The starting design is a helical minibinder of 91 residues that lays its first and fourth helices against bacterial ribosome-recycling factor, the protein that helps free ribosomes after translation. All structures and binding outcomes here are computational predictions, not measured results.

Target sequence: MHPELTGFYETAEMHMADAVEFLHKEFSGIRAGKANPALLDTLKVDYYGTMSPINQVANVSAPEPRMLVVQPWDKGMVPAIEKAIRSSALGLNPNNDGNIIRIPLPILSEERRQELVKIARDLAEQARVSIRNSRRDAKDHVKNTVKEQSLPEDSRFEAEDDIQKLTDQFIEKVDSMLKDKESEILSI

Starting binder sequence: SLEIMTIRNMAKRALIKLYKILRAEGLEALIEAAEELIEEAKGINPTIASVLEELLEPAEANPNFTAHDLNQFVRNIDKRFDEAYEAKLAQ

Co-folded model of the target and the binder:
Amino acid sequence: MHPELTGFYETAEMHMADAVEFLHKEFSGIRAGKANPALLDTLKVDYYGTMSPINQVANVSAPEPRMLVVQPWDKGMVPAIEKAIRSSALGLNPNNDGNIIRIPLPILSEERRQELVKIARDLAEQARVSIRNSRRDAKDHVKNTVKEQSLPEDSRFEAEDDIQKLTDQFIEKVDSMLKDKESEILSI
Amino acid sequence: SLEIMTIRNMAKRALIKLYKILRAEGLEALIEAAEELIEEAKGINPTIASVLEELLEPAEANPNFTAHDLNQFVRNIDKRFDEAYEAKLAQ
């Protein structure tokens, strides 16, 4: 690429990367409802007079996508741990068999899943618009610079082609991120 | 005309270097690099030095200055260059 045009390409890349970073941050805020042992990290239970995090007194695992399993090191702790989970603001309904506590997680309704998909699609479209705006601005700056400095037309076409290839790469990244997020939301 | 677009390209290349430093090394590294680039730019073109000095002010004043904030600064600078270019063409 002609040295007088490289700044416009690199600026477009910077703005396009920022758009993808925005989308990544927004998607991390969309909760998909899969079981994760970290859901219990804020809960504490009375362990022989000391309030202890559940993960310090039990093994917490997610053997199924919508099931948490809590295996206390001390079987005597089962009632206290179950009560701490049930009393929490998490809205969980644990069951125990005397040894193991099983916590089924609510399934997202079809209506809620469709709502989250619509939010994800809107956010992805905002990113695509930002990427396309960055392409347009870069192409305009390239065109004006080639005209003003009487640069070869081949330098303009080369720079515009590079900017278009860059744009296509970032659009494909957004499309891939959306596809992955939609699959996450719609998985059972 | 040529001066405007050449200065613009040089300023944008300097800002991209600072963006990469901010992402890789953090805000203090950005501030140190900007101070060096400002001194270099004073020997080349005062407009480039002024752009970098304008960046340095919010970078020093805001301990939470981010790569997104630098992106927004670059957009604002580009807009000012666009306006100056269009004003010159209207003459």
């Amino acid at each position: 690429m002609h040295p007088e045009l490289t700044g416009f390409y690199e600026t477009a890349e910077m703005h396009m990367a920022d758009a993808v970073e925005f989308l990544h941050k927004e998607f991390s805020g969309i909760r998909a409802g899969k079981a994760n042992p970290a859901l219990l990290d804020t809960l504490k239970v009375d362990y022989y007079g000391t309030m202890s995090p559940i993960n310090q007194v039990a093994n917490v695992s997610a053997p199924e996508p919508r099931m948490l399993v809590v295996q206390p090191w001390d079987k005597g702790m089962v009632p206290a741990i179950e009560k701490a989970i049930r009393s929490s603001a998490l809205g969980l309904n644990p069951n125990n068999d005397g040894n193991i506590i099983r916590i089924p997680l609510p399934i997202l309704s079809e209506e809620r899943r469709q709502e989250l998909v619509k939010i994800a699609r809107d956010l992805a479209e905002q990113a695509r618009v930002s990427i396309r705006n960055s392409r347009r601005d870069a192409k305009d700056h390239v065109k004006n610079t080639v005209k003003e400095q009487s640069l070869p037309e081949d330098s303009r076409f080369e720079a515009e082609d590079d900017i278009q290839k860059l744009t296509d790469q970032f659009i494909e990244k957004v499309d891939s991120m959306l596809k992955d997020k939609e699959s996450e939301i719609l998985s059972i | 005309s040529l001066e405007i677009m050449t200065i613009r390209n040089m300023a944008k290349r300097a800002l991209i270097k600072l963006y990469k430093i901010l992402r890789a090394e953090g805000l203090e590294a950005l501030i140190e690099a900007a101070e060096e680039l400002i001194e270099e730019a004073k020997g080349i073109n005062p407009t480039i030095a002024s752009v970098l000095e304008e960046l340095l002010e919010p970078a020093e004043a805001n301990p939470n200055f981010t790569a997104h904030d630098l992106n927004q600064f670059v957009r604002n600078i580009d807009k000012r260059f666009d306006e100056a270019y269009e004003a010159k063409l209207a003459q």

On the binder's first helix, Asn9 hydrogen bonds to the target backbone at Pro3 and Gly7. Binder Arg8 lies against target Phe8 and His141, and farther along, binder Ile16 and Tyr19 rest on target Met14. From the fourth helix, His68, Asn71, Val74 and Arg75 cover the target patch formed by Met14, His15 and Asp18, while Asp82 hydrogen bonds to target His141.

Each candidate is compared with the reference, meaning the best design so far, and every substitution is in the binder.

## Serine at position 3

What does E3S do in the loop ahead of the first helix? The modelled interaction gets stronger. Glu3 has no lasting partner, whereas Ser3 hydrogen bonds to target Glu148, and binder Met5 settles against target Phe8 and His141. Removing a negative charge near a target glutamate plausibly eases the approach. This candidate becomes the reference.

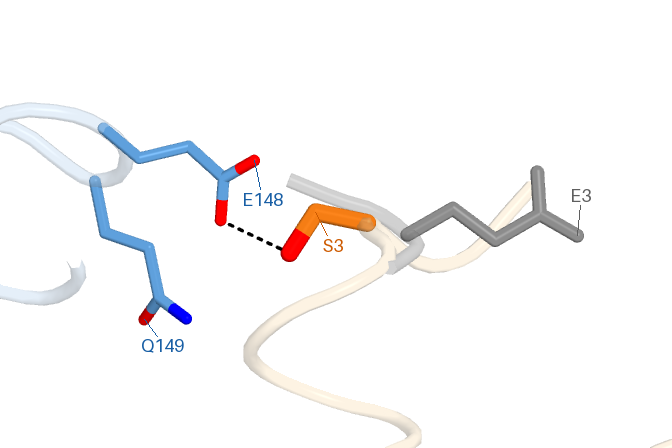
E3S beside target Glu148 and Gln149, with the old side chain in gray, the new one in orange and target residues in blue. Dashes in these pictures mark polar contacts in a single prediction; the text counts only contacts that most of the models share.

## Aspartate at position 9

Does N9D, which keeps the shape but adds a charge, make a difference? It comes out far behind in the prediction. Asn9 hydrogen bonds to the backbone of target Pro3, Glu4 and Gly7, while Asp9 only grazes Gly7. An amide can donate hydrogen bonds to backbone carbonyls and a carboxylate cannot, which probably explains much of the loss. Asn9 stays.

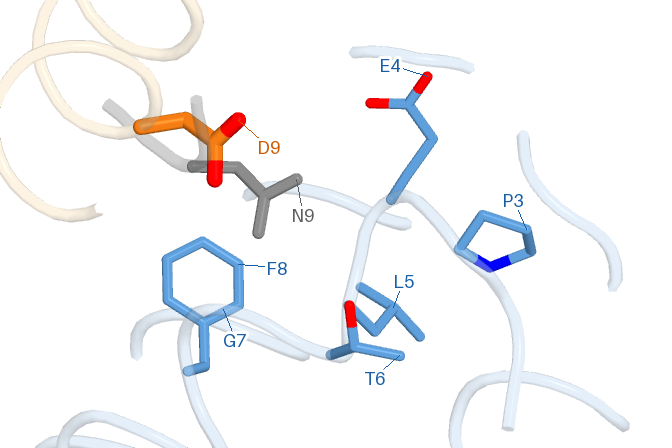
N9D with the target stretch from Pro3 to Phe8.

## Glutamine at 12, tyrosine at 16

How do K12Q and I16Y fare together, a turn apart on the first helix? By the model, this candidate is much more likely to bind. Gln12 stays against target Gly7 and Phe8, though it lacks the lysine's hydrogen bond to target His141. Tyr16 lies on target Glu10 and Met14 as isoleucine does, and also reaches Glu13, where it forms a hydrogen bond.

The broader ring may cover the target helix better, but the gain cannot be assigned to either substitution alone. Both pass into the reference.

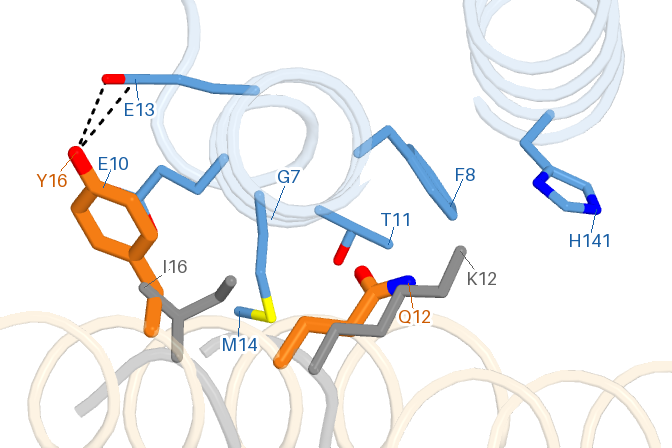
K12Q and I16Y among target residues including Gly7, Phe8, Glu10, Glu13 and Met14.

## Asparagine at 3, glutamate at 16

What follows when S3N is paired with Y16E? The modelled interaction gets much weaker. The binder can no longer be placed reliably, so there are no new contacts to read. Glutamate would remove the ring and bring a negative charge close to target Glu10 and Glu13. That makes it the natural suspect, although this pair alone cannot establish the cause. Neither substitution is kept.

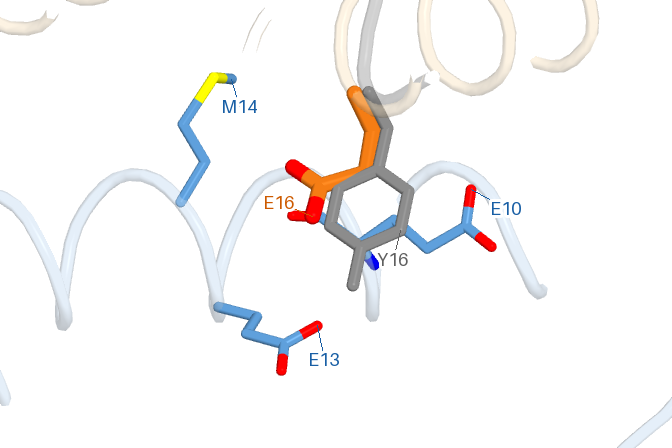
Y16E near target Glu10, Glu13 and Met14.

## Isoleucine at position 12

How does a hydrophobic side chain, introduced by Q12I, suit the middle of the first helix? The candidate falls far behind in the prediction. Gln12 touches target Gly7 and Phe8, but Ile12 retains only Gly7, and binder Asn71 and Val74 lose some of their packing. A nonpolar residue that branches close to the backbone may sit awkwardly here and disturb how both helices lie. The reference keeps Gln12.

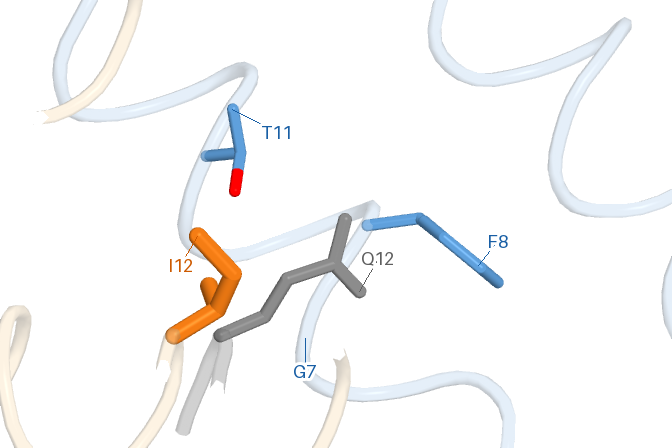
Q12I facing target Gly7, Phe8 and Thr11.

## Tyrosine at position 9

What if N9Y offers the target's loop an aromatic ring? Binding becomes less likely, by the model. Tyr9 leans on target Pro3 and Glu4, but the asparagine's hydrogen bonds to the backbone are gone, and a new salt bridge from binder Arg13 to target Glu10 does not make up the difference. Taken with N9D, this suggests a need for a compact hydrogen bond donor, and Asn9 is retained.

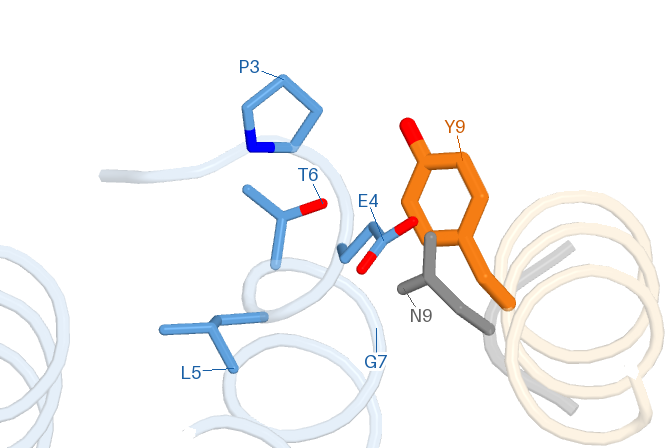
N9Y alongside target residues Pro3 through Gly7.

## Isoleucine at position 19

Is isoleucine interchangeable with tyrosine in Y19I? The modelled interaction weakens, so Tyr19 remains. Both side chains rest on target Met14, and the contacts therefore leave the difference unexplained. Methionine often lies favorably against aromatic rings, which offers a possible reason.

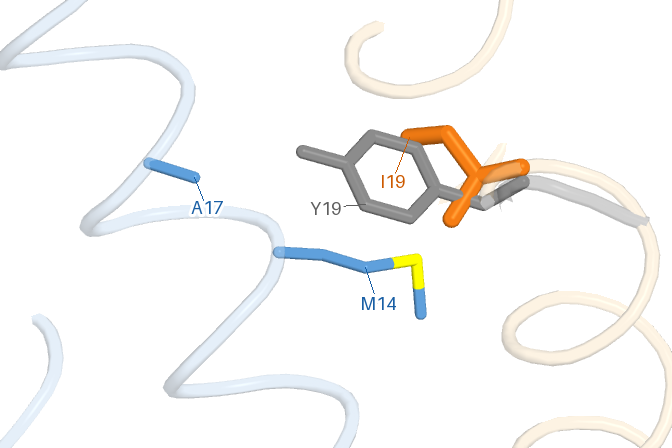
Y19I next to target Met14 and Ala17.

## Lysine at position 75

Over on the fourth helix, what comes of R75K? The prediction is essentially unchanged. Lysine lies against target His15 just as arginine does, so either long, positive side chain seems to serve. The reference continues with Arg75.

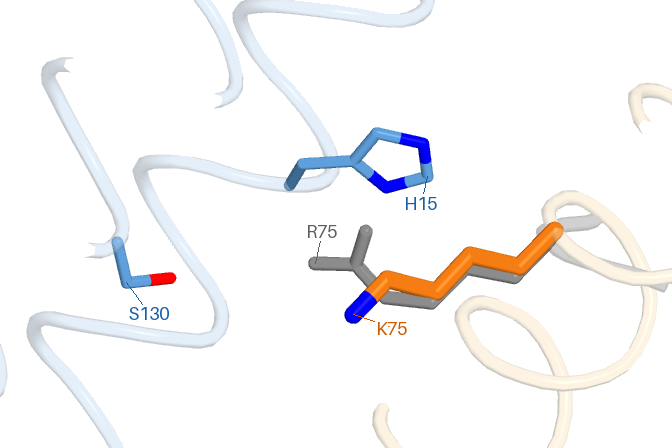
R75K with target His15 and Ser130.

## Asparagine at position 3

What does S3N do by itself? It comes out about level with the reference in the prediction. In this background Ser3 only brushes target Gln149, and Asn3 does the same. Since asparagine is tolerated alone, the large loss from the earlier pair now points to Y16E. Ser3 stays in place.

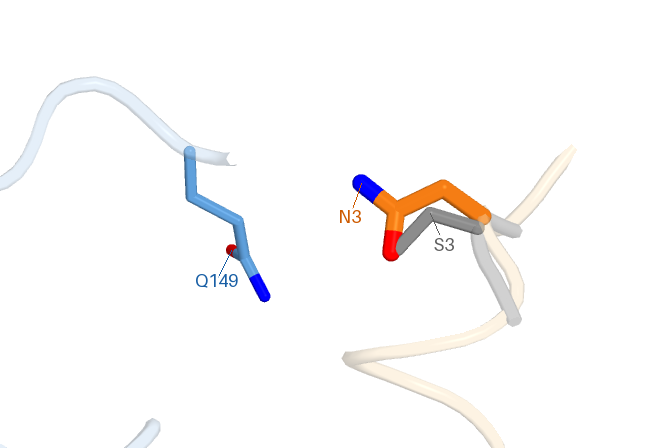
S3N close to target Gln149.

## Lysine at 8, arginine at 16

How does the interface respond to R8K together with Y16R? The model makes this candidate much less likely to bind. Lys8 hydrogen bonds to target His141 but loses the arginine's contact with target Phe8. Arg16 keeps target Glu10 while giving up Glu13 and Met14, and binder Asn9 loses part of its hold on the target loop.

A positive charge near glutamates looks attractive, yet Arg16 forms no salt bridge. Lost packing at either position could be responsible, and both substitutions are set aside.

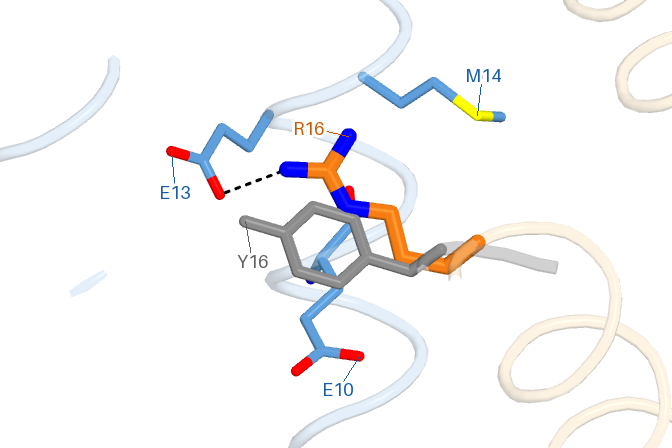
Y16R opposite target Glu10, Glu13 and Met14.

## Methionine at position 8

What happens when R8M replaces a long charged side chain with a long neutral one? The candidate comes out ahead in the prediction and becomes the reference. Met8 has the same target partners as arginine, Phe8 and His141. Nearby, binder Ser3 regains its hydrogen bond to target Glu148, and binder Met5 returns to target Phe8. A flexible, nonpolar side chain may fit these rings more comfortably and let this end of the helix settle.

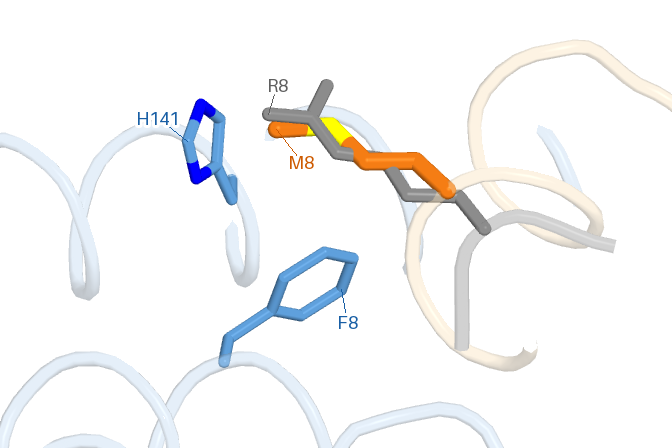
R8M against target Phe8 and His141.

## Glycine at position 12

What is the effect of removing a side chain altogether with Q12G? The modelled interaction holds about steady. In the current reference, Gln12 contacts target Gly7, Phe8 and Thr11, with hydrogen bonds to Thr11 and the Phe8 backbone. Gly12 hardly reaches the target, although binder Asn9 picks up contacts with target Leu5 and Thr6.

The glutamine's contacts thus appear dispensable or replaceable, and the loss with isoleucine more likely reflects a poor fit of its own. Gln12 is carried forward.

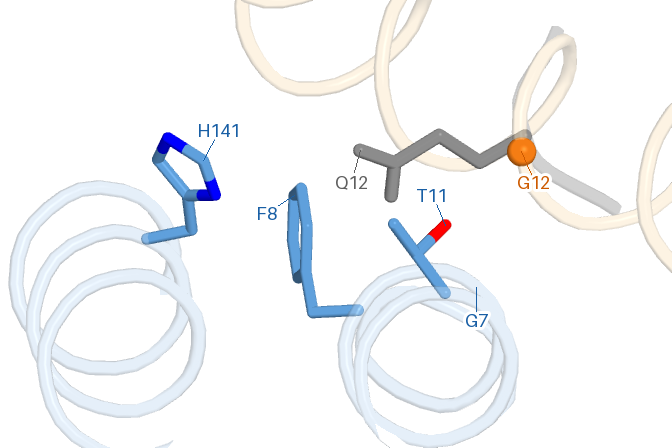
Q12G with target Gly7, Phe8, Thr11 and His141.

## Lysine at position 23

Does the kind of positive group matter in R23K, far along the first helix? The candidate is about as likely to bind as the reference, by the model. Both arginine and lysine form a salt bridge with target Glu21, which fits the even result, although it does not tell us whether the bridge is needed. Arg23 is kept.

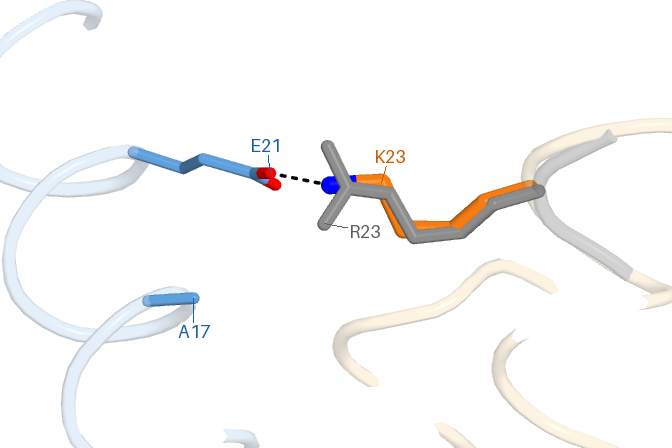
R23K near target Ala17 and Glu21.

## Glutamine at position 75

And if R75Q takes a charge off the fourth helix? The prediction scarcely moves. Gln75 takes over the arginine's contact with target His15, as lysine does, suggesting that this contact does not depend on charge. The reference stands.

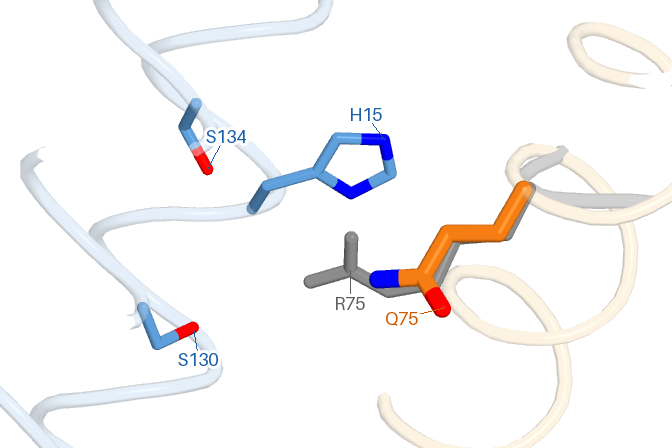
R75Q beside target His15, Ser130 and Ser134.

## Phenylalanine at position 16

What changes when Y16F removes just the hydroxyl? The two designs finish roughly even in the prediction. Phe16 loses the hydrogen bond to target Glu13, but still lies across Glu10 and Glu13 and also touches Met14. The ring therefore seems to matter more than its hydroxyl, a reading consistent with the glutamate and arginine candidates. Tyr16 stays.

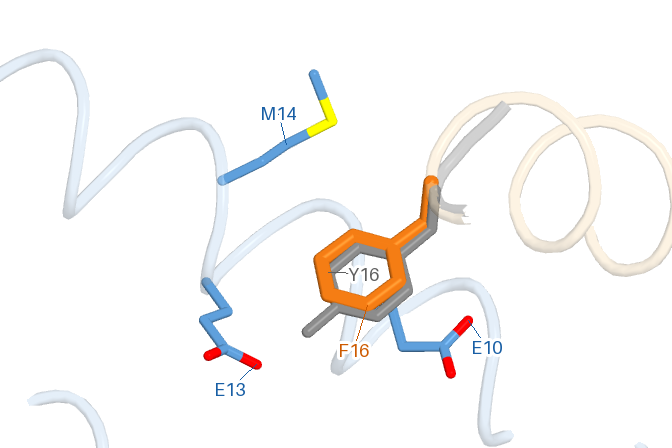
Y16F across from target Glu10, Glu13 and Met14.

## What the target asks of a binder

Which design leads the series overall? It is the candidate carrying E3S, R8M, K12Q and I16Y, which comes out far ahead of the start in the prediction and has a confidently modelled interface.

Final binder sequence: SLSIMTIMNMAQRALYKLYKILRAEGLEALIEAAEELIEEAKGINPTIASVLEELLEPAEANPNFTAHDLNQFVRNIDKRFDEAYEAKLAQ

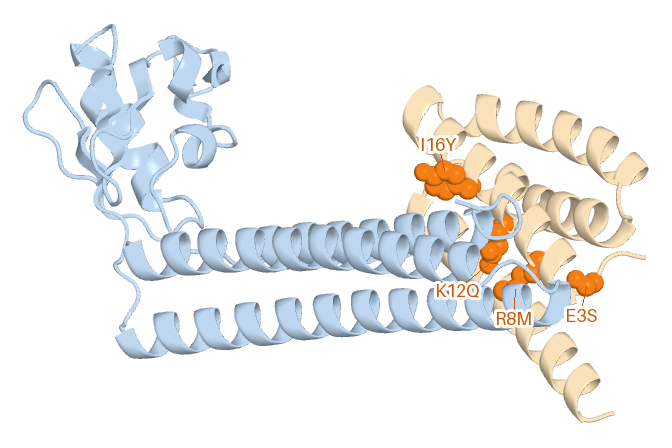
The whole final complex, with the target in pale blue, the binder in pale orange and the side chains that differ from the start as orange spheres.

The predictions favor a first helix that offers asparagine at position 9 to the target backbone around Pro3 to Gly7. They also favor an aromatic ring at binder position 16, over target Glu10 and Glu13, and tyrosine rather than isoleucine at 19, against target Met14. Methionine is preferred to arginine at binder position 8, beside target Phe8 and His141, and a small, neutral polar residue suits position 3, near target Glu148.

There is more freedom elsewhere on the binder: glutamine or glycine at 12, arginine or lysine at 23, and arginine, lysine or glutamine at 75. Binder His68, Asn71, Val74 and Asp82 supply much of the fourth helix's contact, but their preferences are untested.

The modelled results argue against acidic residues at binder positions 3, 9 and probably 16, against tyrosine at 9 or isoleucine at 12, and against pairing lysine at 8 with arginine at 16.